# Designing a minibinder against a DUF1318 domain-containing protein

The target is a DUF1318 domain-containing protein from Sphingomonadaceae.

Target sequence: MISLVALMLAAQAPSASERVTIALADGSVGERYDGYLDFVIDPDLSTRRAVGNVNARRRSLYTELGQRRNIAPERVGIYTACRLMARMPENGWYQLANRAWQQRIAGAPPPRPDYCPVTNDAR

Starting binder, the first working design: MTKEEIDKIEVTEEELILLIKHMADVDKRDLSVFIDYLKEDGVDDKEEFLKELKYYLVRFVISYDNENDPPEVKKLKKRIKKAVKKAKK

Computed backbone of the complex, before any changes:
Amino acid sequence: MISLVALMLAAQAPSASERVTIALADGSVGERYDGYLDFVIDPDLSTRRAVGNVNARRRSLYTELGQRRNIAPERVGIYTACRLMARMPENGWYQLANRAWQQRIAGAPPPRPDYCPVTNDAR
Amino acid sequence: MTKEEIDKIEVTEEELILLIKHMADVDKRDLSVFIDYLKEDGVDDKEEFLKELKYYLVRFVISYDNENDPPEVKKLKKRIKKAVKKAKK
């Protein structure tokens, strides 16, 4: 049953109608180097609120994982961003540690900044 | 909120599946990253895996409001928020 639930998540891509998914696809929101969403383009109120909800959950996750792994939550965030960049959709926006926004060009390999581990292991 | 407090909150398997589907609709990438972290920590026991998902999803409910939540999700979140409030007293 656990495997079935995990397979359902992996095998089914539910229809994305959420504001964050739309904002990521249209390039108005991107992935910051430190593991939080941020605005490439000044957002409307509903997008700002939706991003805030995601970031609040991410902050809680990084705190919990940091405690479990005995590392600072900020470092969990940085390594999580590496995972998200490795899965960056084509035309998606990401921010490097110098705070510069960049776009994953269609056909290019996913971004891998030099500070990201060769593997996605954050340990 | 402690794992002991969340353990006292009743969440059926059907309710857990509803939360997982809802989370996949709104935050699929974040859920995927969390599952990867569980696997890396060696959480491969079925019961332990479900417990960790429950902890994560309950935290998602109490720290996150989505104005476009389906009615069943709204009802479930309301019940869980009440249970969390009672568990803290």

Nothing here was measured in a lab: the structures are computed, and each effect is called from how a structure prediction model scores the interface.

## K3Q and R29I

K3Q and R29I are predicted to leave the candidate about as good a binder as the working design, which stays unchanged. Both positions are helical. Lys3 sits near the target's Arg68, an unfavorable pairing of like charges, and Gln3 hydrogen-bonds to that arginine instead. Arg29 gives up a salt bridge to the target's Glu31 and a hydrogen bond to the backbone of its Leu84, while Ile29 rests against the target's Arg58 and Tyr62. The pose also shifts, and Asp30 loses its salt bridges to the target's Arg57 and Arg58. Relief at position 3 may offset some of these losses.

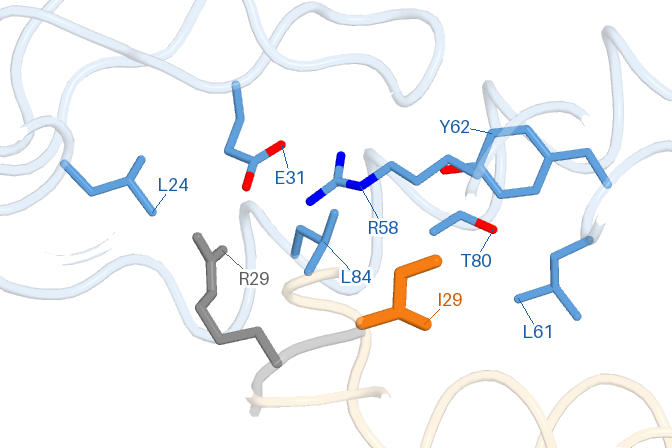
Close-up of R29I, with the old side chain gray, the new one orange and the target's residues, including Glu31, Arg58 and Leu84, blue. Each close-up shows one of several predicted models, with close polar atoms joined by dashes; the discussion ignores those that don't recur across predictions.

## D45E and F49Y

With D45E and F49Y in the binder, the candidate is likely a much better binder than the working design, and both mutations are carried forward. Position 45 is in a loop and 49 in the last helix, and neither has a steady target contact before or after. What changes is the pose: the binder's Ala24 now meets the target's Ser17 and Glu18, and Asp25 meets its Thr21, while Arg29 loses its contacts with the target's Glu31 and its hydrogen bond to Leu84. The contacts do not show how two residues away from the interface bring this about.

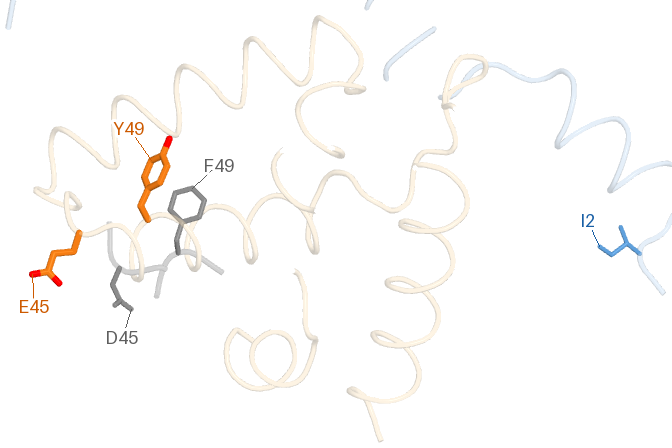
Close-up of F49Y and D45E, with the target's Ile2 drawn.

## D30F and E52D

Carrying D30F and E52D, the candidate is predicted to bind far worse than the working design, so neither is kept. Asp30, in the third helix, forms salt bridges with the target's Arg57 and Arg58. Phe30 instead lies against Arg58, Leu61, Tyr62 and Thr80. Asp52, in the last helix, keeps the salt bridge that Glu52 makes to the target's Arg68. The pose moves and the contacts of Ala24 and Asp25 disappear. A likely cost is that phenylalanine has no charge to offer the two arginines.

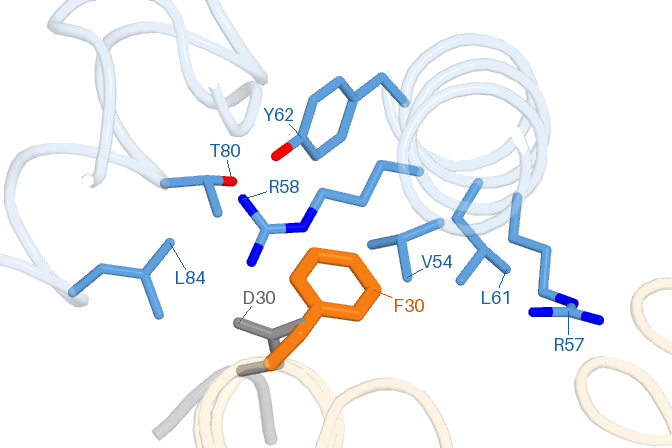
Close-up of D30F, with the target's Arg57, Arg58, Leu61 and Tyr62 among the residues drawn.

## V33S and D65G

V33S and D65G are predicted to leave the candidate a far weaker binder, and the working design stands. Val33, in the middle of the third helix, sits against the target's Thr80, Arg83, Leu84 and Arg87. Asp65, in the loop after the last helix, makes only slight contact with the target's Ala13 and Ser15. The model no longer places this candidate reliably, so its new contacts cannot be read. Serine is smaller and more polar than valine, which probably weakens the hydrophobic contact, though D65G came along too.

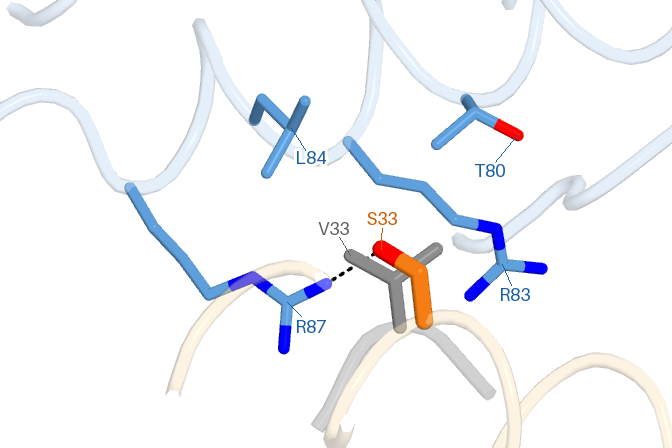
Close-up of V33S, with the target's Thr80, Arg83, Leu84 and Arg87 drawn.

## Y56F and R59E

With Y56F and R59E in the binder, the candidate is likely a poorer binder than the working design, and both are dropped. These neighbors share the last helix. Tyr56 only grazes the target's Arg57 and Leu61, whereas Phe56 sits more firmly against Leu61. Arg59 has a salt bridge to the target's Glu64, and Glu59 has no steady contact. Elsewhere, Asn66 and Glu67 lose their contacts with the target's Glu18. The charge reversal at 59 is a plausible cost, since two glutamates would repel.

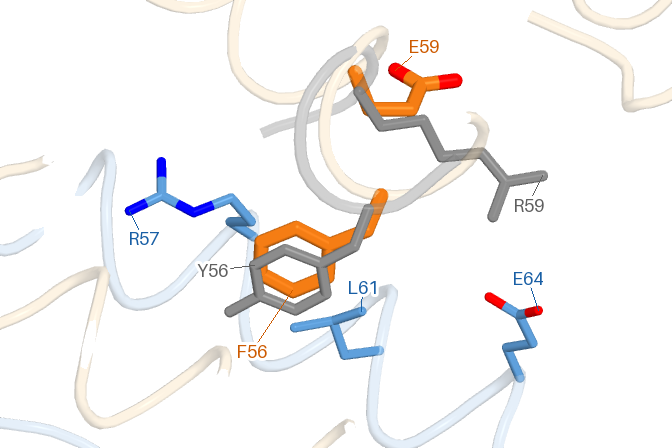
Close-up of Y56F and R59E, with the target's Arg57, Leu61 and Glu64 drawn.

## Y37F and F60Y

Carrying Y37F and F60Y, the candidate is predicted to bind far worse than the working design, which is retained. Tyr37, in the third helix, lies against the target's Leu65, Arg69 and Arg83 and hydrogen-bonds to its Thr80. Phe37 keeps that packing but, lacking a hydroxyl, loses the bonds to Thr80. In the last helix, Phe60 touches the target's Arg57 and Ser60, and Tyr60 keeps only Arg57. Asp30 also loses its salt bridge to Arg57. The contacts do not say which mutation matters more.

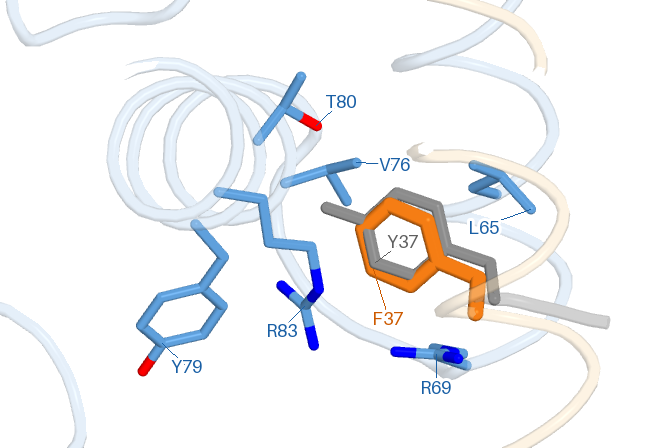
Close-up of Y37F, with the target's Leu65, Arg69, Thr80 and Arg83 among the residues drawn.

## E40D, D41S, D65H and E67P

E40D, D41S, D65H and E67P are predicted to leave the candidate a far weaker binder, and none is kept. At the end of the third helix, Glu40 bridges the target's Arg69 and Arg83, and Asp40 reaches only Arg83. Asp41 also pairs with Arg69, while Ser41 has no steady contact. In the loop, His65 still only brushes Ser15. Glu67 contacts the target's Pro14 and hydrogen-bonds through its backbone to Glu18; Pro67 touches Ser15 instead. With four mutations at once, the contacts cannot assign the loss.

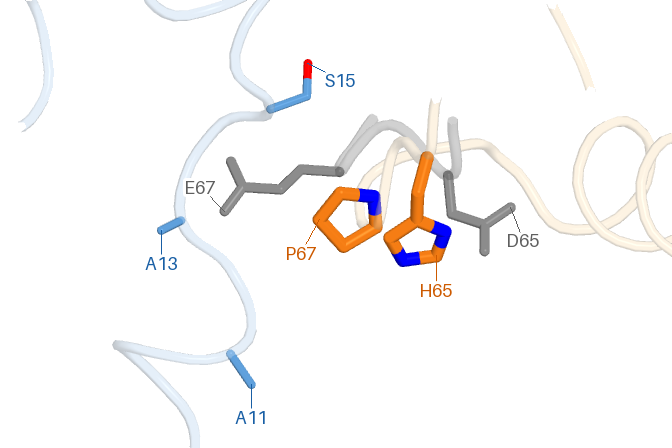
Close-up of E67P and D65H, the old binder laid onto the new pose, with the target's Ala11, Ala13 and Ser15 drawn.

## D27I and R29Q

With D27I and R29Q in the binder, the candidate is likely a poorer binder than the working design, which continues unchanged. Asp27, early in the third helix, hydrogen-bonds to the target's Ser17 and forms a salt bridge with its Arg57. Ile27 still touches both, but only by packing. Arg29 lies against the target's Pro89, and Gln29 makes just fleeting contact with Leu84 and Arg87. The likeliest cost is at 27, where an uncharged side chain cannot pair with arginine.

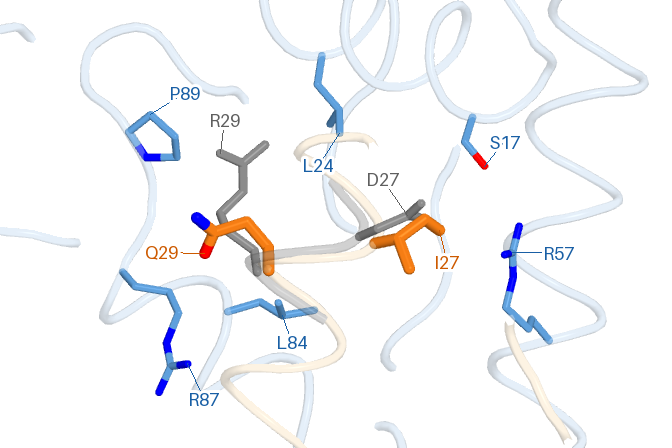
Close-up of D27I and R29Q, with the target's Ser17, Arg57, Leu84 and Pro89 among the residues drawn.

## D27N, D30E, Y56R and E67D

Carrying D27N, D30E, Y56R and E67D, the candidate is predicted to bind far worse than the working design, and all four are dropped. Asn27 hydrogen-bonds to the target's Ser17 and Arg57 but has lost the salt bridge. Glu30 keeps Asp30's salt bridges to Arg57 and Arg58. Arg56 packs against Arg57 and Leu61, and Asp67 swaps Glu67's contacts with Pro14 and Glu18 for a hydrogen bond to Ser15. Placing Arg56 beside the target's Arg57 probably adds repulsion, but the mutations cannot be separated.

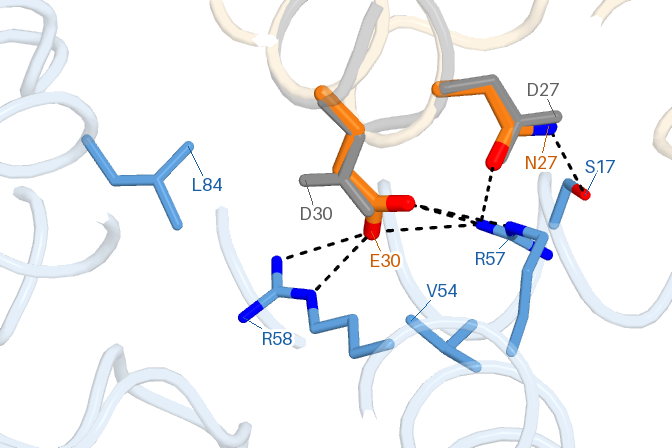
Close-up of D30E and D27N, with the target's Ser17, Arg57 and Arg58 among the residues drawn.

## V26M and R29D

V26M and R29D are predicted to leave the candidate a far weaker binder, so the working design stays. Val26, near the start of the third helix, nestles against the target's Ser17, Val20 and Leu24, and its backbone hydrogen-bonds to Thr21. Met26 keeps the packing and adds Val54, but the backbone bond is gone. Asp29 hardly reaches the target's Arg87. Nearby, Ala24 loses Glu18, Asp25 loses Thr21 and Asp30 loses its bridge to Arg57. Methionine's extra size may disturb a close fit here.

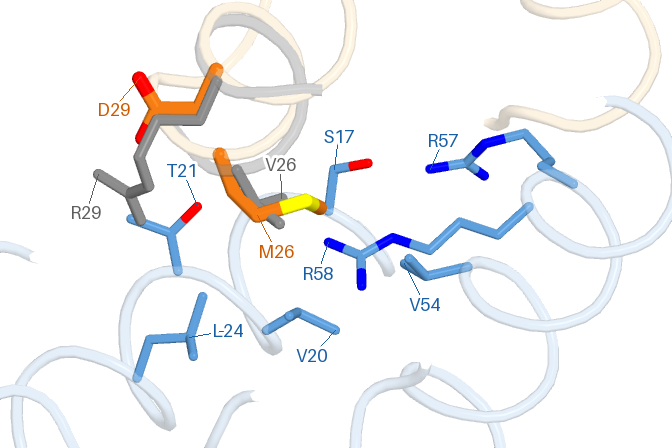
Close-up of V26M and R29D, with the target's Ser17, Val20, Thr21 and Leu24 among the residues drawn.

## V26H, D30F, E67K and N68E

With V26H, D30F, E67K and N68E in the binder, the candidate is likely a much poorer binder than the working design, and none is carried forward. His26 merely grazes the target's Val20. Phe30 again trades salt bridges to Arg57 and Arg58 for packing on Arg58, Leu61, Tyr62 and Thr80. In the loop, Lys67 has no steady contact and Glu68 only a faint one. The pose shifts, and Arg29 regains a salt bridge to the target's Glu31. Losing the negative charge at 30 is one likely cost among several.

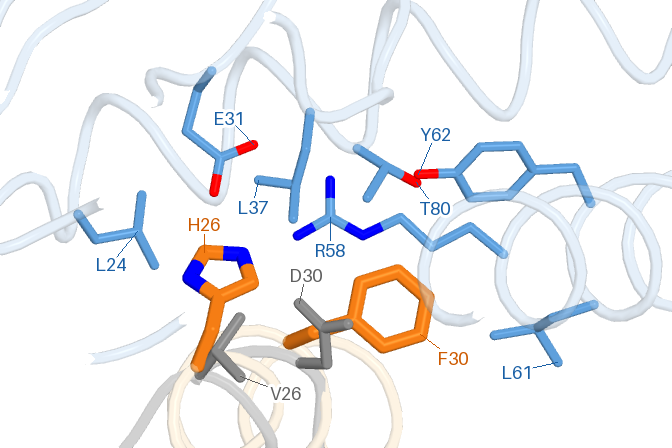
Close-up of V26H and D30F, with the target's Leu24, Arg58, Leu61 and Tyr62 among the residues drawn.

## D30N, S32T, E40K and R59K

Carrying D30N, S32T, E40K and R59K, the candidate is predicted to bind far worse than the working design, which is kept. The model gives no dependable placement, so only the old contacts can be described. Asp30 bridges the target's Arg57 and Arg58, Ser32 hydrogen-bonds to Arg87, Glu40 bridges Arg69 and Arg83, and Arg59 pairs with Glu64. E40K probably hurts, because lysine would bring positive charge to two arginines, but its share is unknown.

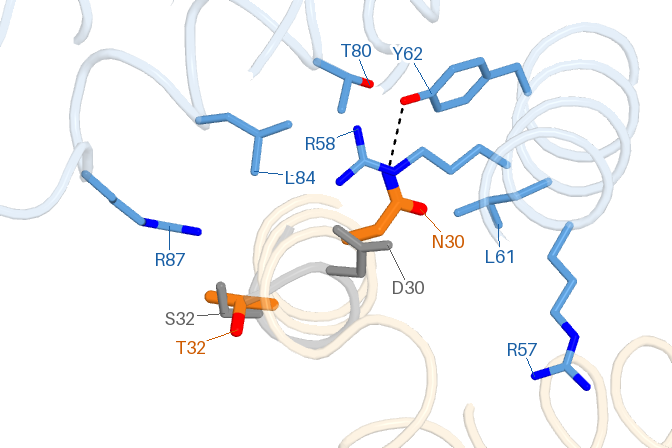
Close-up of D30N and S32T, with the target's Arg57, Arg58 and Arg87 among the residues drawn.

## E10D, Y37F, E40D and Y55W

E10D, Y37F, E40D and Y55W are predicted to leave the candidate a stronger binder, and all four join D45E and F49Y in the working design. Position 10 has no steady contact either way. Phe37 gives up the hydrogen bonds to the target's Thr80 but lies against Leu65, Arg69, Tyr79 and Thr80. Asp40 keeps the salt bridge to Arg83 and loses the one to Arg69. In the last helix, Tyr55 has no steady contact, whereas Trp55 packs against Leu61 and Glu64. Tryptophan's larger aromatic surface may help, though no mutation is isolated.

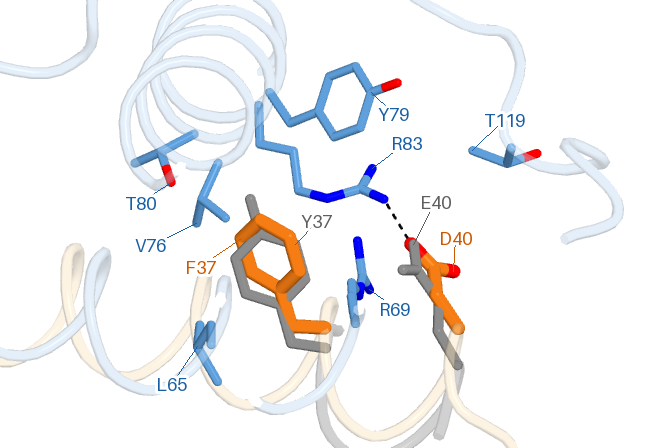
Close-up of Y37F and E40D, with the target's Leu65, Arg69, Tyr79 and Arg83 among the residues drawn.

## D25Q, D41W, E52R and D65E

With D25Q, D41W, E52R and D65E in the binder, the candidate is likely a much poorer binder than the working design, and all four are dropped. Gln25 loses Asp25's contact with the target's Thr21. Trp41 replaces a salt bridge to Arg69 with packing on Glu64, Leu65 and Arg68. Arg52 pairs with Glu64, where Glu52 had paired with Arg68. Glu65 stays marginal. The pose shifts, and Val26 loses Ser17 and Val20. Reversing the charge at 52, near Arg68, is a plausible part of the cost.

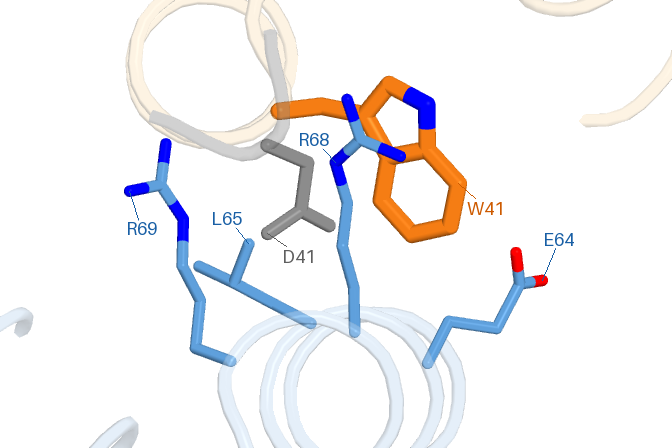
Close-up of D41W, the old binder laid onto the new pose, with the target's Glu64, Leu65, Arg68 and Arg69 drawn.

## D27Q, W55Y, D65H and N68L

Carrying D27Q, W55Y, D65H and N68L, the candidate is predicted to bind worse than the working design, which stands. Gln27 still touches the target's Ser17 but loses the salt bridge to Arg57. Tyr55 keeps Glu64, now with a hydrogen bond, and loses Leu61. His65 changes little. Leu68 loses the hydrogen bonds that Asn68's side chain makes to the backbone of Ala13 and to Glu18. Leucine cannot form such bonds, which may account for part of the drop.

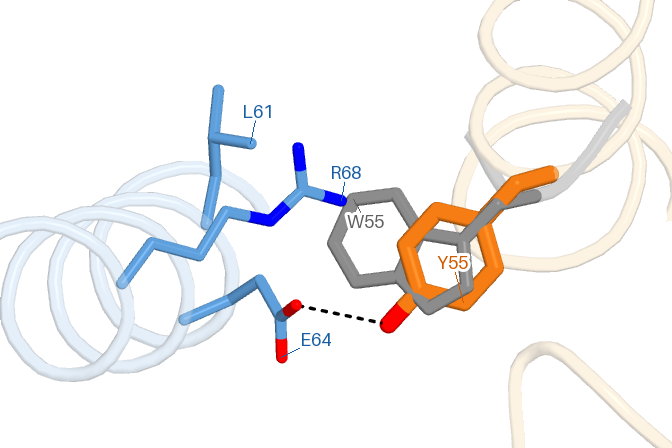
Close-up of W55Y, with the target's Leu61, Glu64 and Arg68 drawn.

## S32A, D41S, W55E and R59N

S32A, D41S, W55E and R59N are predicted to leave the candidate about as good a binder as the working design, so nothing is carried forward. Ala32 packs against the target's Arg87 instead of hydrogen-bonding to it. Ser41 hydrogen-bonds to Arg69, replacing a salt bridge. Glu55 sits near Glu64, a like charge, but gains a salt bridge to Arg68. Asn59 loses the hydrogen bond to Ser60. Asp30 and Asp40 lose salt bridges, while Tyr64 gains a hydrogen bond to Ser15. Gains and losses may roughly cancel.

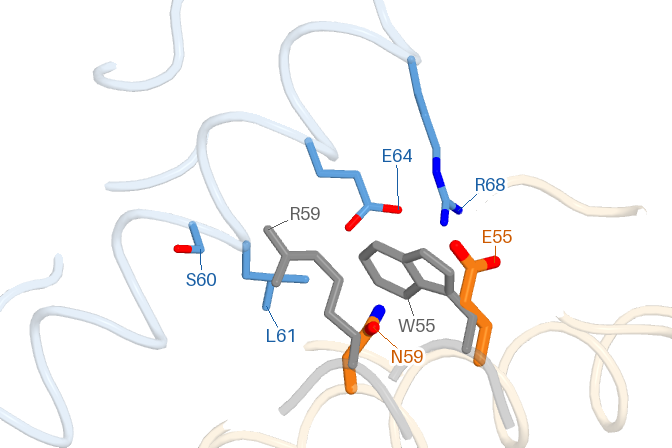
Close-up of W55E and R59N, with the target's Ser60, Leu61, Glu64 and Arg68 drawn.

## V33W and E52Q

With V33W and E52Q in the binder, the candidate is likely a much poorer binder than the working design, and neither is kept. Trp33 reaches more of the target than Val33 did, touching Leu61, Leu65, Val76, Thr80 and Arg83, but it leaves Leu84. Gln52 only skims Arg68. Asp25 loses Thr21, and Asp30 loses its bridge to Arg57. Extra contact at 33 clearly does not rescue the prediction; uncharged glutamine's inability to form a salt bridge may contribute.

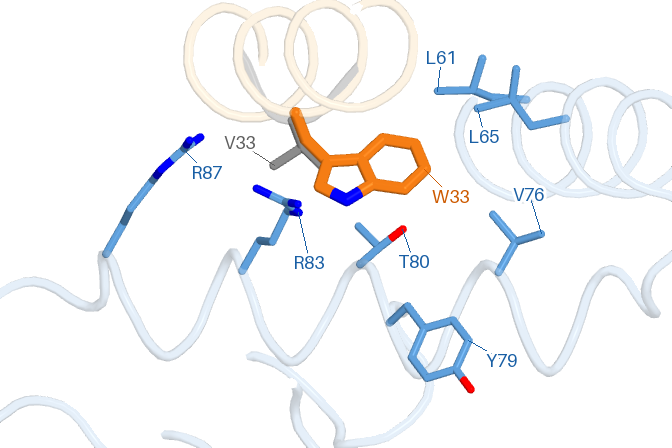
Close-up of V33W, with the target's Leu61, Leu65, Val76 and Thr80 among the residues drawn.

## D25L, R29V, L38N and R59L

Carrying D25L, R29V, L38N and R59L, the candidate is predicted to bind far worse than the working design, and none is adopted. Asp25 had touched the target's Thr21, Arg29 had lain against Leu84 and Arg87, Leu38 had skimmed Arg68, and Arg59 had hydrogen-bonded to Ser60. The model cannot settle on a placement for the candidate, so there are no new contacts to compare and no way to divide the blame.

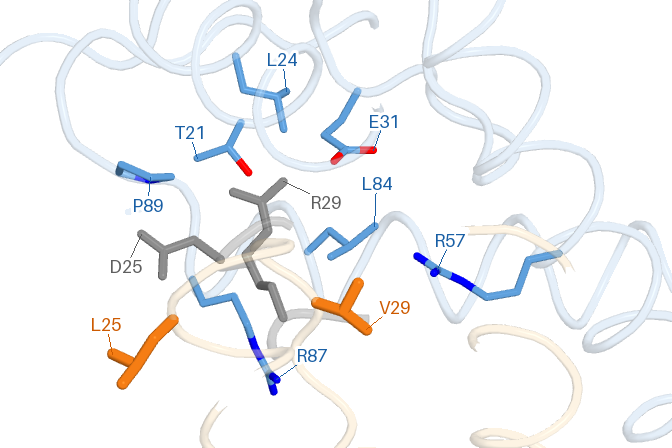
Close-up of R29V and D25L, the variant laid onto the earlier design's pose, with the target's Thr21, Leu84 and Arg87 among the residues drawn.

## The final design

The best design overall carries D45E, F49Y, E10D, Y37F, E40D and Y55W, and is predicted to bind far better than the start.

Final binder: MTKEEIDKIDVTEEELILLIKHMADVDKRDLSVFIDFLKDDGVDEKEEYLKELKWYLVRFVISYDNENDPPEVKKLKKRIKKAVKKAKK

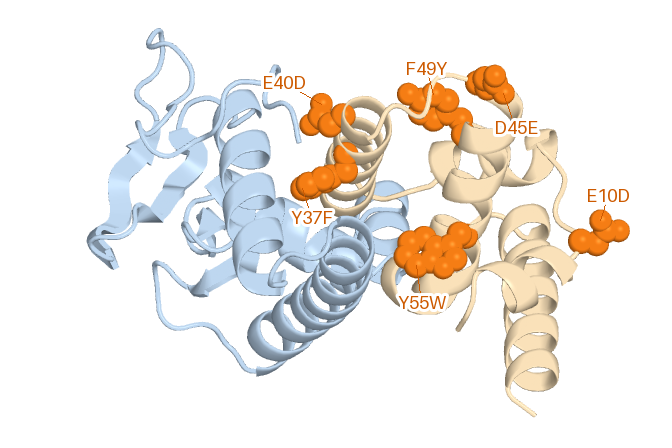
The whole final complex, with the target pale blue, the binder pale orange and the side chains that differ from the start shown as orange spheres.

## What this target wants from a binder

The target presents a row of arginines, and the predictions favor meeting them with acids: Asp27 and Asp30 for Arg57 and Arg58, Asp36 for Arg87, Asp40 for Arg83, Asp41 for Arg69 and Glu52 for Arg68. Every candidate that neutralizes 27 or 30 is predicted to do worse, though always alongside other mutations. Position 41 looks more forgiving, since serine appears in a candidate that holds level.

Between the charges, the target's Leu61 and Leu65 favor aromatic neighbors, supplied by Phe34, Phe37, Trp55, Tyr56 and Phe60. Phe37 appears in one poor candidate and in the best design, so its value may depend on its partners. Positions 26 and 33 seem to favor valine: larger or more polar replacements all accompany large predicted losses. In the loop, Asn68 offers useful hydrogen bonds.

The things to avoid are positive charge facing the arginines, lost acids at 27 and 30, and the assumption that more contact means better binding. The large gain with D45E and F49Y is also a reminder that residues away from the interface can matter, even when the contacts cannot say why.